The target is bovine nuclear transport factor 2.

Target sequence: MGDKPIWEQIGSSFIQHYYQLFDNDRTQLGAIYIDASCLTWEGQQFQGKAAIVEKLSSLPFQKIQHSITAQDHQPTPDSCIISMVVGQLKADEDPIMGFHQMFLLKNINDAWVCTNDMFRLALHNFG

Starting antibody Fv, numbered sequentially along each chain: VH: QITLKESGPTLVKPTQTLTLTCSFSGFSLSIASLAVGWIRQPPGKALEWLALIFADGLKSHTTSLKTRLTISKDTSKNQVVLTMTNMDPVDTATYYCARMRLISDKFSGYFDIWGQGTTVTVSS VL: ELVLTQPPSVSAAPGQKVTISCSGSSSKYNNFVVSWYQQLPGTAPKLLIYDNSKRASGIPDRFSGSKSGTSATLGITGLQTGDEADYYCGTFLILIMKFVFGGGTELTVL

Predicted structure:
Amino acid sequence: MGDKPIWEQIGSSFIQHYYQLFDNDRTQLGAIYIDASCLTWEGQQFQGKAAIVEKLSSLPFQKIQHSITAQDHQPTPDSCIISMVVGQLKADEDPIMGFHQMFLLKNINDAWVCTNDMFRLALHNFG
Amino acid sequence: QITLKESGPTLVKPTQTLTLTCSFSGFSLSIASLAVGWIRQPPGKALEWLALIFADGLKSHTTSLKTRLTISKDTSKNQVVLTMTNMDPVDTATYYCARMRLISDKFSGYFDIWGQGTTVTVSS
Amino acid sequence: ELVLTQPPSVSAAPGQKVTISCSGSSSKYNNFVVSWYQQLPGTAPKLLIYDNSKRASGIPDRFSGSKSGTSATLGITGLQTGDEADYYCGTFLILIMKFVFGGGTELTVL
């Protein structure tokens, strides 16, 4: 019986939902953030649902596909979930790039939302 | 052998608070993929899920009754307790506790073992 | 918000086959994972099928389940008078941590 704990199941389900929505229509991502949410995108901070969705919607590509290589999930002492993702993405006809993303998930009104989001491309100075 | 049994008052007056206890054996609510839930069934009507609590203390309640329901557990006693405030004659039902098991790679779950139920009448 | 819709009643003669449908109402949750429960008169519900098609321990193979898109089906072959019961579909929606039951189907064996 290889049952995974609830926080891993919630984290994994969130990751699947997030990238499916991102890749299909990232303008709809507002539902997973709240006004208190913060996104750090390649070192730049965006505060609140509206700013986050505006940033993600304005990213300079038309098509994108994420492919998840690995994910890790941890419960926090205050009943949140940390989810970390390592993977690859392909935007338009650009070369495939690695990325890392971390989400903090909180249950608010019986739904899991993202309160903190940090994204980085896995780019190195030598290549 | 895994069993769950509901206990509590069978008659409650309107506005009173109902407290039901689910006592179980054959498993521990320390296993992270398990939960215990409460389901009710008014006479002649469908099953209605009420609340759920997992081993790590994560919990949820049906939206329409969220302000009236509290669910808690005592892992050392193998008990889960449901409290429902401001009882009304429409809350007359058979109340069941049941164990829920997660399906690891499917992001879902199911009630695999049920108690026998306890009938609660709310008399006006 | 997902609503699971079942026919209110179905009937068939002993020895025959019956199917009971369970349809999801929400495009948002259209790939739900179904479980099926039998409630004999005057008794608690009992798990029949989980994970769309897997039989619970001790359930005979004349009970079967399938799921395609937003619709799930419980099949019962070789009907017996002891199968006369209410049948419920259900699902757990993990991201909102809610369990949803269908409205139930009364099976009569004539």

Every structure and outcome here is a computed prediction, and none comes from a binding experiment.

What happens if we combine heavy-chain A32L, F54Y and D56M with light-chain M97F? The candidate ranks far lower than the starting design, which remains our template, the design that receives the next swaps. In the template, heavy-chain Ala32 rests against target Pro5 and Trp7, Phe54 meets target Ile6, and Asp56 grazes target Ile6 and Trp7. Light-chain Met97 lies against target Ile10 and Trp112. Every swap adds bulk, so crowding is plausible, but the candidate cannot be placed reliably and no single swap can be blamed.

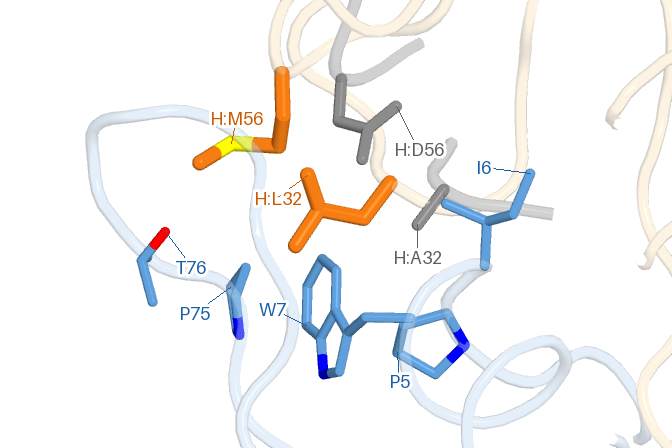
Heavy-chain A32L and D56M near target Pro5, Ile6 and Trp7, with old side chains in gray, new ones in orange and target residues in blue. Throughout, dashed lines are the polar contacts of just the one model drawn; the text counts only contacts that most of the models share.

How does heavy-chain F107Y fare alongside light-chain I94Y and I96R? It ranks far lower, and the template stays. Heavy-chain Phe107 originally covers target Ser12 and Ser13. Light-chain Ile94 fits against target Ile6, Gln9 and Ile10, while light-chain Ile96 brushes target Asp110 and Ala111. Replacing those isoleucines with a broad ring and a long, charged side chain may disturb the loop's fit, though there is no dependable model of the new complex to confirm it.

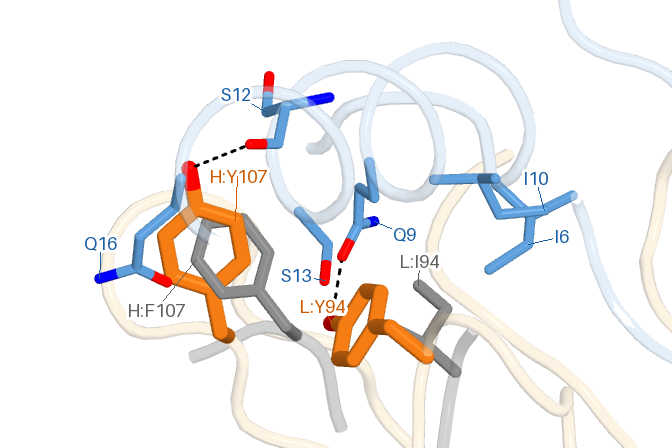
Light-chain I94Y and heavy-chain F107Y beside target Ile6, Gln9, Ile10, Ser12 and Ser13.

What does heavy-chain F107S do by itself? This candidate ranks slightly higher and becomes the template. The ring that lay across target Ser12 and Ser13 gives way to a hydroxyl that hydrogen-bonds to Ser13. This stretch of the target helix is polar, so a hydrogen bond may make up for the lost packing.

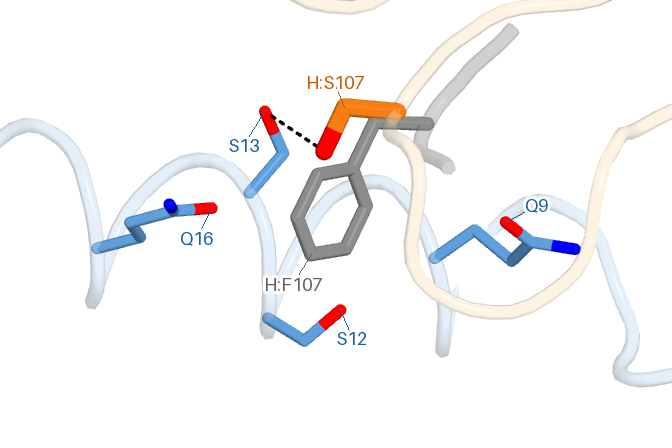
Heavy-chain F107S facing target Gln9, Ser12, Ser13 and Gln16.

Where do heavy-chain A32S and L58M, with light-chain M97S, take us? They rank lower, so we keep the template. Heavy-chain Ser32 touches target Pro5 as alanine did, and Met58 adds target Ile10 to leucine's contacts with Ile6 and Trp112. Light-chain Ser97 still skims target Asp110 and Trp112, but loses methionine's faint reach to Ile6, Ile10 and Asn107. Nearby, light-chain Ile96 slips off target Ala111. A looser light-chain loop could be responsible, although the swaps are not tested separately here.

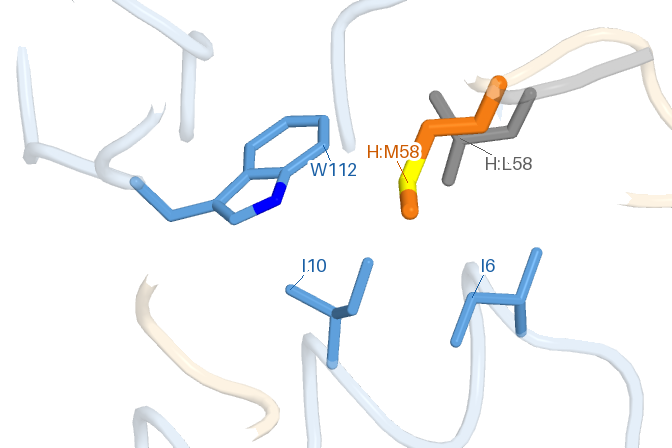
Heavy-chain L58M with target Ile6, Ile10 and Trp112.

What would you expect from light-chain I94Q, L95H and K98N? The candidate ranks far lower and is dropped. In the template, light-chain Ile94 contacts target Ile6, Gln9 and Ile10. Light-chain Leu95 nestles against target Ser13, Phe14 and His17, its backbone hydrogen-bonded to that of Trp112, and light-chain Lys98 forms a salt bridge with target Asp110. No trustworthy arrangement emerges after the swaps. Making both hydrophobic side chains polar while removing the charge probably takes away too much of this loop's support.

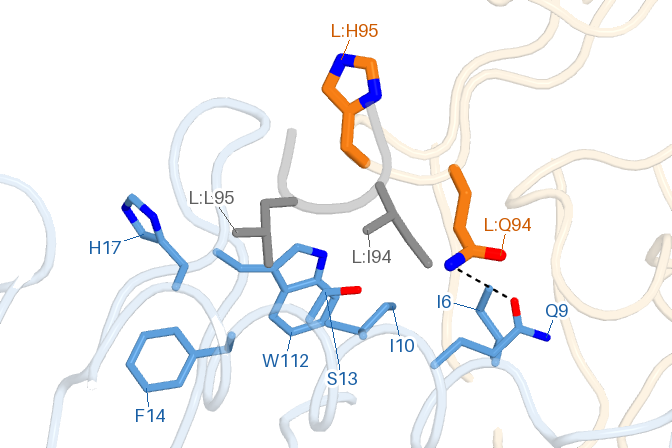
Light-chain I94Q and L95H among target Ile6, Ile10, Phe14, His17 and Trp112.

How about light-chain I96K alone? It ranks about the same, leaving the template unchanged. Isoleucine sits against target Ala111, whereas lysine only grazes Ala111 and Asp110, making no salt bridge despite the nearby acid. Elsewhere, heavy-chain Ala32 and Ser33 gain hydrogen bonds to the target backbone and heavy-chain Ser104 loses one. Placing opposite charges near each other does not ensure that they pair.

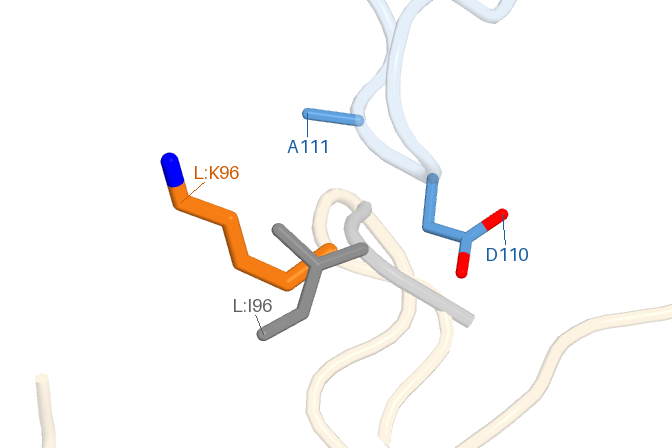
Light-chain I96K next to target Asp110 and Ala111.

Suppose we make heavy-chain A32L, D56W and S107R: what follows? This combination ranks far lower, and none of it is kept. The template's heavy chain has small residues here: Ala32 against target Pro5, Asp56 just reaching target Ile6 and Trp7, and Ser107 bonded to target Ser13. The candidate has no reliable placement. It shares A32L and a bulkier position 56 with the first candidate, which suggests, without proving, that room is limited near the start of the target helix.

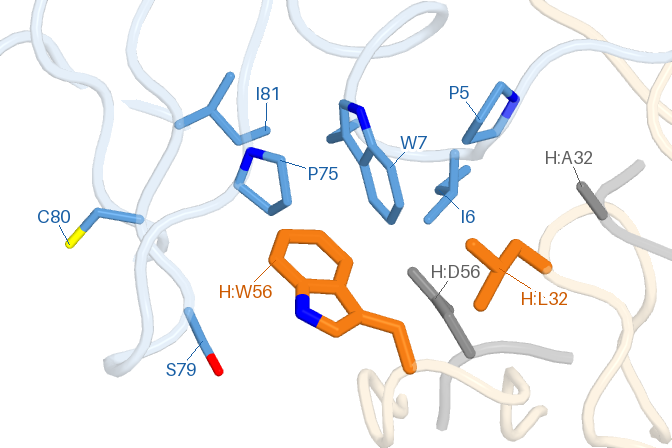
Heavy-chain D56W and A32L around target Pro5, Ile6, Trp7 and Pro75.

What comes of heavy-chain S33Q? The ranking is essentially level, so serine stays. Both side chains touch target Asp3 and hydrogen-bond to it, so the longer amide appears to do the hydroxyl's job. Meanwhile, heavy-chain Ser104 gains contact with target Gly2, and light-chain Ile96 loses its packing against target Ala111.

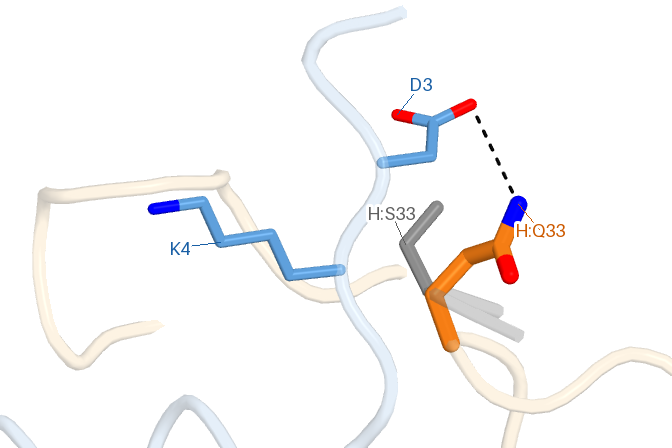
Heavy-chain S33Q alongside target Asp3 and Lys4.

And how does the design respond to heavy-chain D105W? It ranks far lower, and the template keeps its aspartate. That residue forms a salt bridge with target Lys4, which tryptophan cannot do, and the new complex is too uncertain to read. The lost charge pair need not be the main cause, since the large ring may itself crowd the target's N-terminus or distort the binding loop.

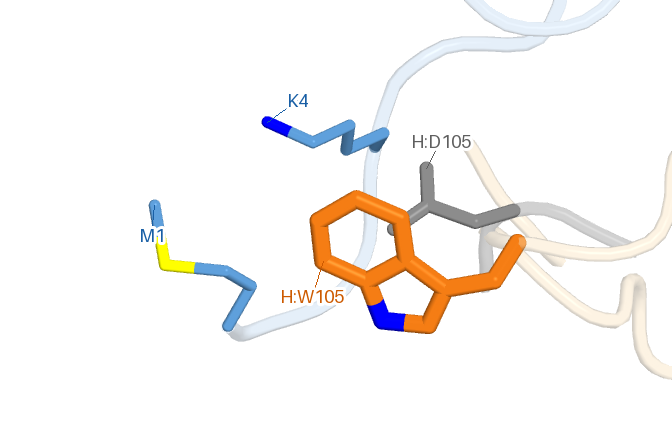
Heavy-chain D105W near target Met1 and Lys4.

What if we try heavy-chain S107N? The candidate ranks about even with the template and is not adopted. Asparagine keeps the hydrogen bond to target Ser13, presses against that residue and adds a bond to target Gln16. However, the salt bridge between heavy-chain Asp105 and target Lys4 disappears, so the gains and the loss may cancel.

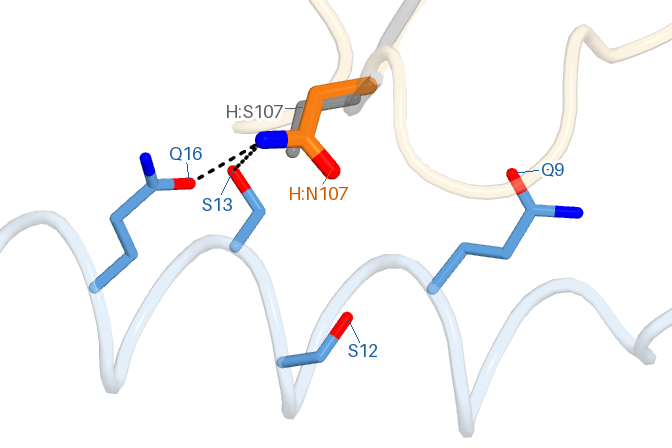
Heavy-chain S107N opposite target Gln9, Ser12, Ser13 and Gln16.

How does heavy-chain A32S behave on its own? It ranks higher, giving us a new template. Alanine and serine both lean on target Pro5, so that contact does not explain the gain. Serine does offer a hydroxyl for very little extra bulk, which may suit the nearby target backbone. The result also suggests that the earlier candidate containing A32S was held back by heavy-chain L58M, light-chain M97S or their combination.

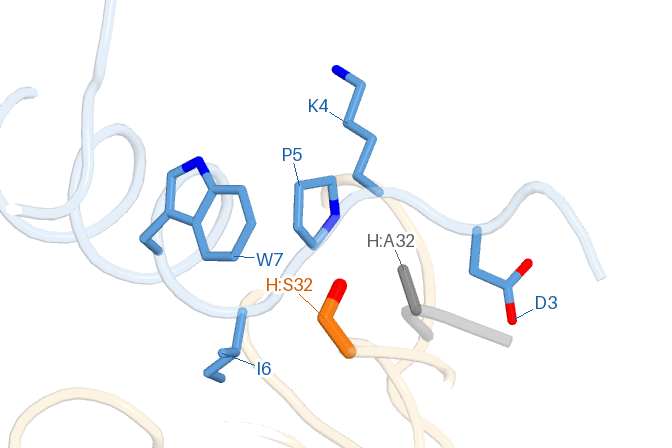
Heavy-chain A32S beside the target segment from Asp3 to Trp7.

Where would you place heavy-chain R101P, I103L and S107Y together with light-chain N52D? They rank slightly higher, and all four enter the template. Heavy-chain Tyr107 trades serine's hydrogen bond for broad contact with target Gln9, Ser12, Ser13 and Gln16. Heavy-chain Pro101 gives up arginine's salt bridge to target Asp3, while Leu103 only brushes target Gln9, as isoleucine did. Light-chain position 52 has no lasting target contact in either form.

Elsewhere in the heavy chain, Asp56 settles against target Ile6, Ser33 loses its packing with target Asp3, and Asp105 loses its bridge to target Lys4. Tyrosine's wider coverage may offset these losses, but we cannot assign it the credit.

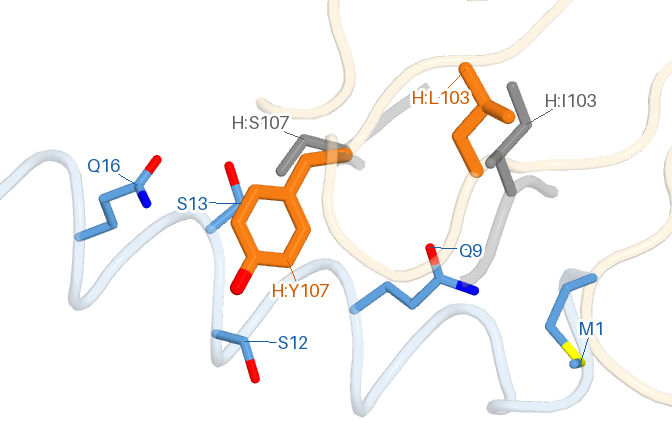
Heavy-chain S107Y and I103L with target Gln9, Ser12, Ser13 and Gln16.

What is the effect of heavy-chain L102V and Y110F plus light-chain I96A? The candidate ranks higher and takes over as the template. Heavy-chain Val102 retains leucine's contact with target Ile6, and its packing against target Gln9 is replaced by a hydrogen bond from its own backbone. Heavy-chain position 110 makes no consistent target contact before or after. Light-chain Ala96 merely skims target Asp110 and Ala111, where isoleucine rested on Ala111.

Around them, heavy-chain Ser104 gains backbone and side-chain hydrogen bonds to target Asp3. Heavy-chain Ser33 returns to Asp3 while losing a bond to target Gly2, and heavy-chain Asp56 eases off target Ile6. Smaller side chains may let the loops settle more favorably, though no swap is isolated.

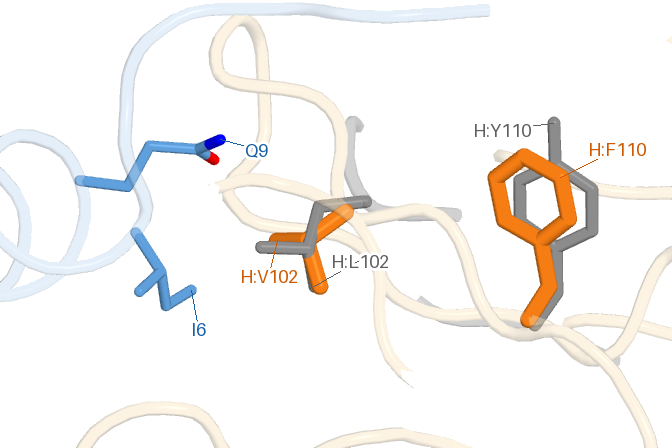
Heavy-chain L102V and Y110F shown with target Ile6 and Gln9.

What does heavy-chain S60H bring? It ranks far lower, so the template stands. Serine sits against target Asp110, whereas histidine meets target Asn107. Heavy-chain Thr63 gains a hydrogen bond to Asp110, but the backbone of heavy-chain His61 loses its own. Farther off, heavy-chain Ser33 shifts from target Asp3 to Gly2, and heavy-chain Ser104 loses its backbone bond to Asp3. The larger ring seems to nudge the interface out of position well beyond its own site.

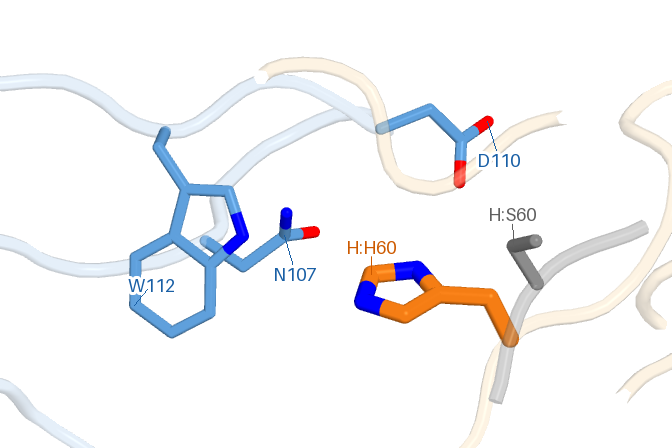
Heavy-chain S60H near target Asn107, Asp110 and Trp112.

The best design overall therefore carries heavy-chain A32S, R101P, L102V, I103L, F107Y and Y110F, with light-chain N52D and I96A. It ranks far higher than the start, and its interface is predicted with moderate confidence.

Its sequence is: VH: QITLKESGPTLVKPTQTLTLTCSFSGFSLSISSLAVGWIRQPPGKALEWLALIFADGLKSHTTSLKTRLTISKDTSKNQVVLTMTNMDPVDTATYYCARMPVLSDKYSGFFDIWGQGTTVTVSS VL: ELVLTQPPSVSAAPGQKVTISCSGSSSKYNNFVVSWYQQLPGTAPKLLIYDDSKRASGIPDRFSGSKSGTSATLGITGLQTGDEADYYCGTFLILAMKFVFGGGTELTVL

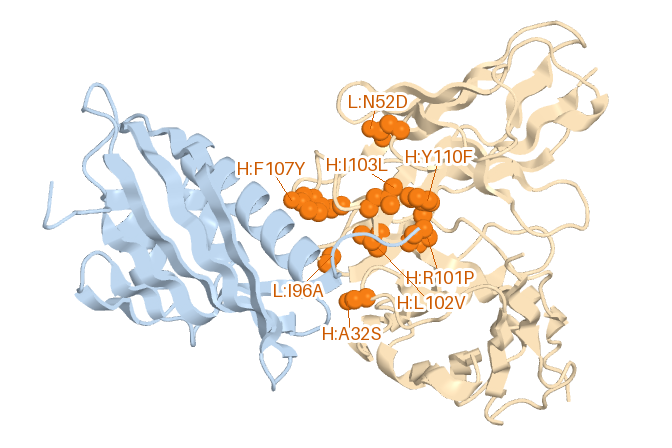
The whole final complex, with the target in pale blue, the binder in pale orange and side chains that differ from the start as orange spheres.

So what does this target want from a binder? The predictions favor a hydrophobic center of moderate bulk. Heavy-chain Phe54, Leu58 and Val102 gather around target Ile6, and heavy-chain Leu58 and light-chain Met97 meet target Trp112. Light-chain Ile94 and Leu95 follow the target helix from Gln9 to His17.

Around that center, they favor polar partners. Target Asp110 pairs with heavy-chain Lys66 and light-chain Lys98, with the small heavy-chain Ser60 beside it. Heavy-chain Ser33 and Ser104 hydrogen-bond to target Asp3, and in the final model heavy-chain Ser32 bonds to the backbone of target Ile6. Heavy-chain position 107 accepts serine, asparagine or tyrosine, each able to hydrogen-bond near target Ser12 and Ser13.

The predictions disfavor histidine at heavy-chain position 60 and tryptophan at heavy-chain position 105. On the less direct evidence of combined swaps, they also argue against enlarging heavy-chain positions 32 and 56 together, or stripping light-chain Ile94, Leu95 and Lys98 of their hydrophobic surface and charge.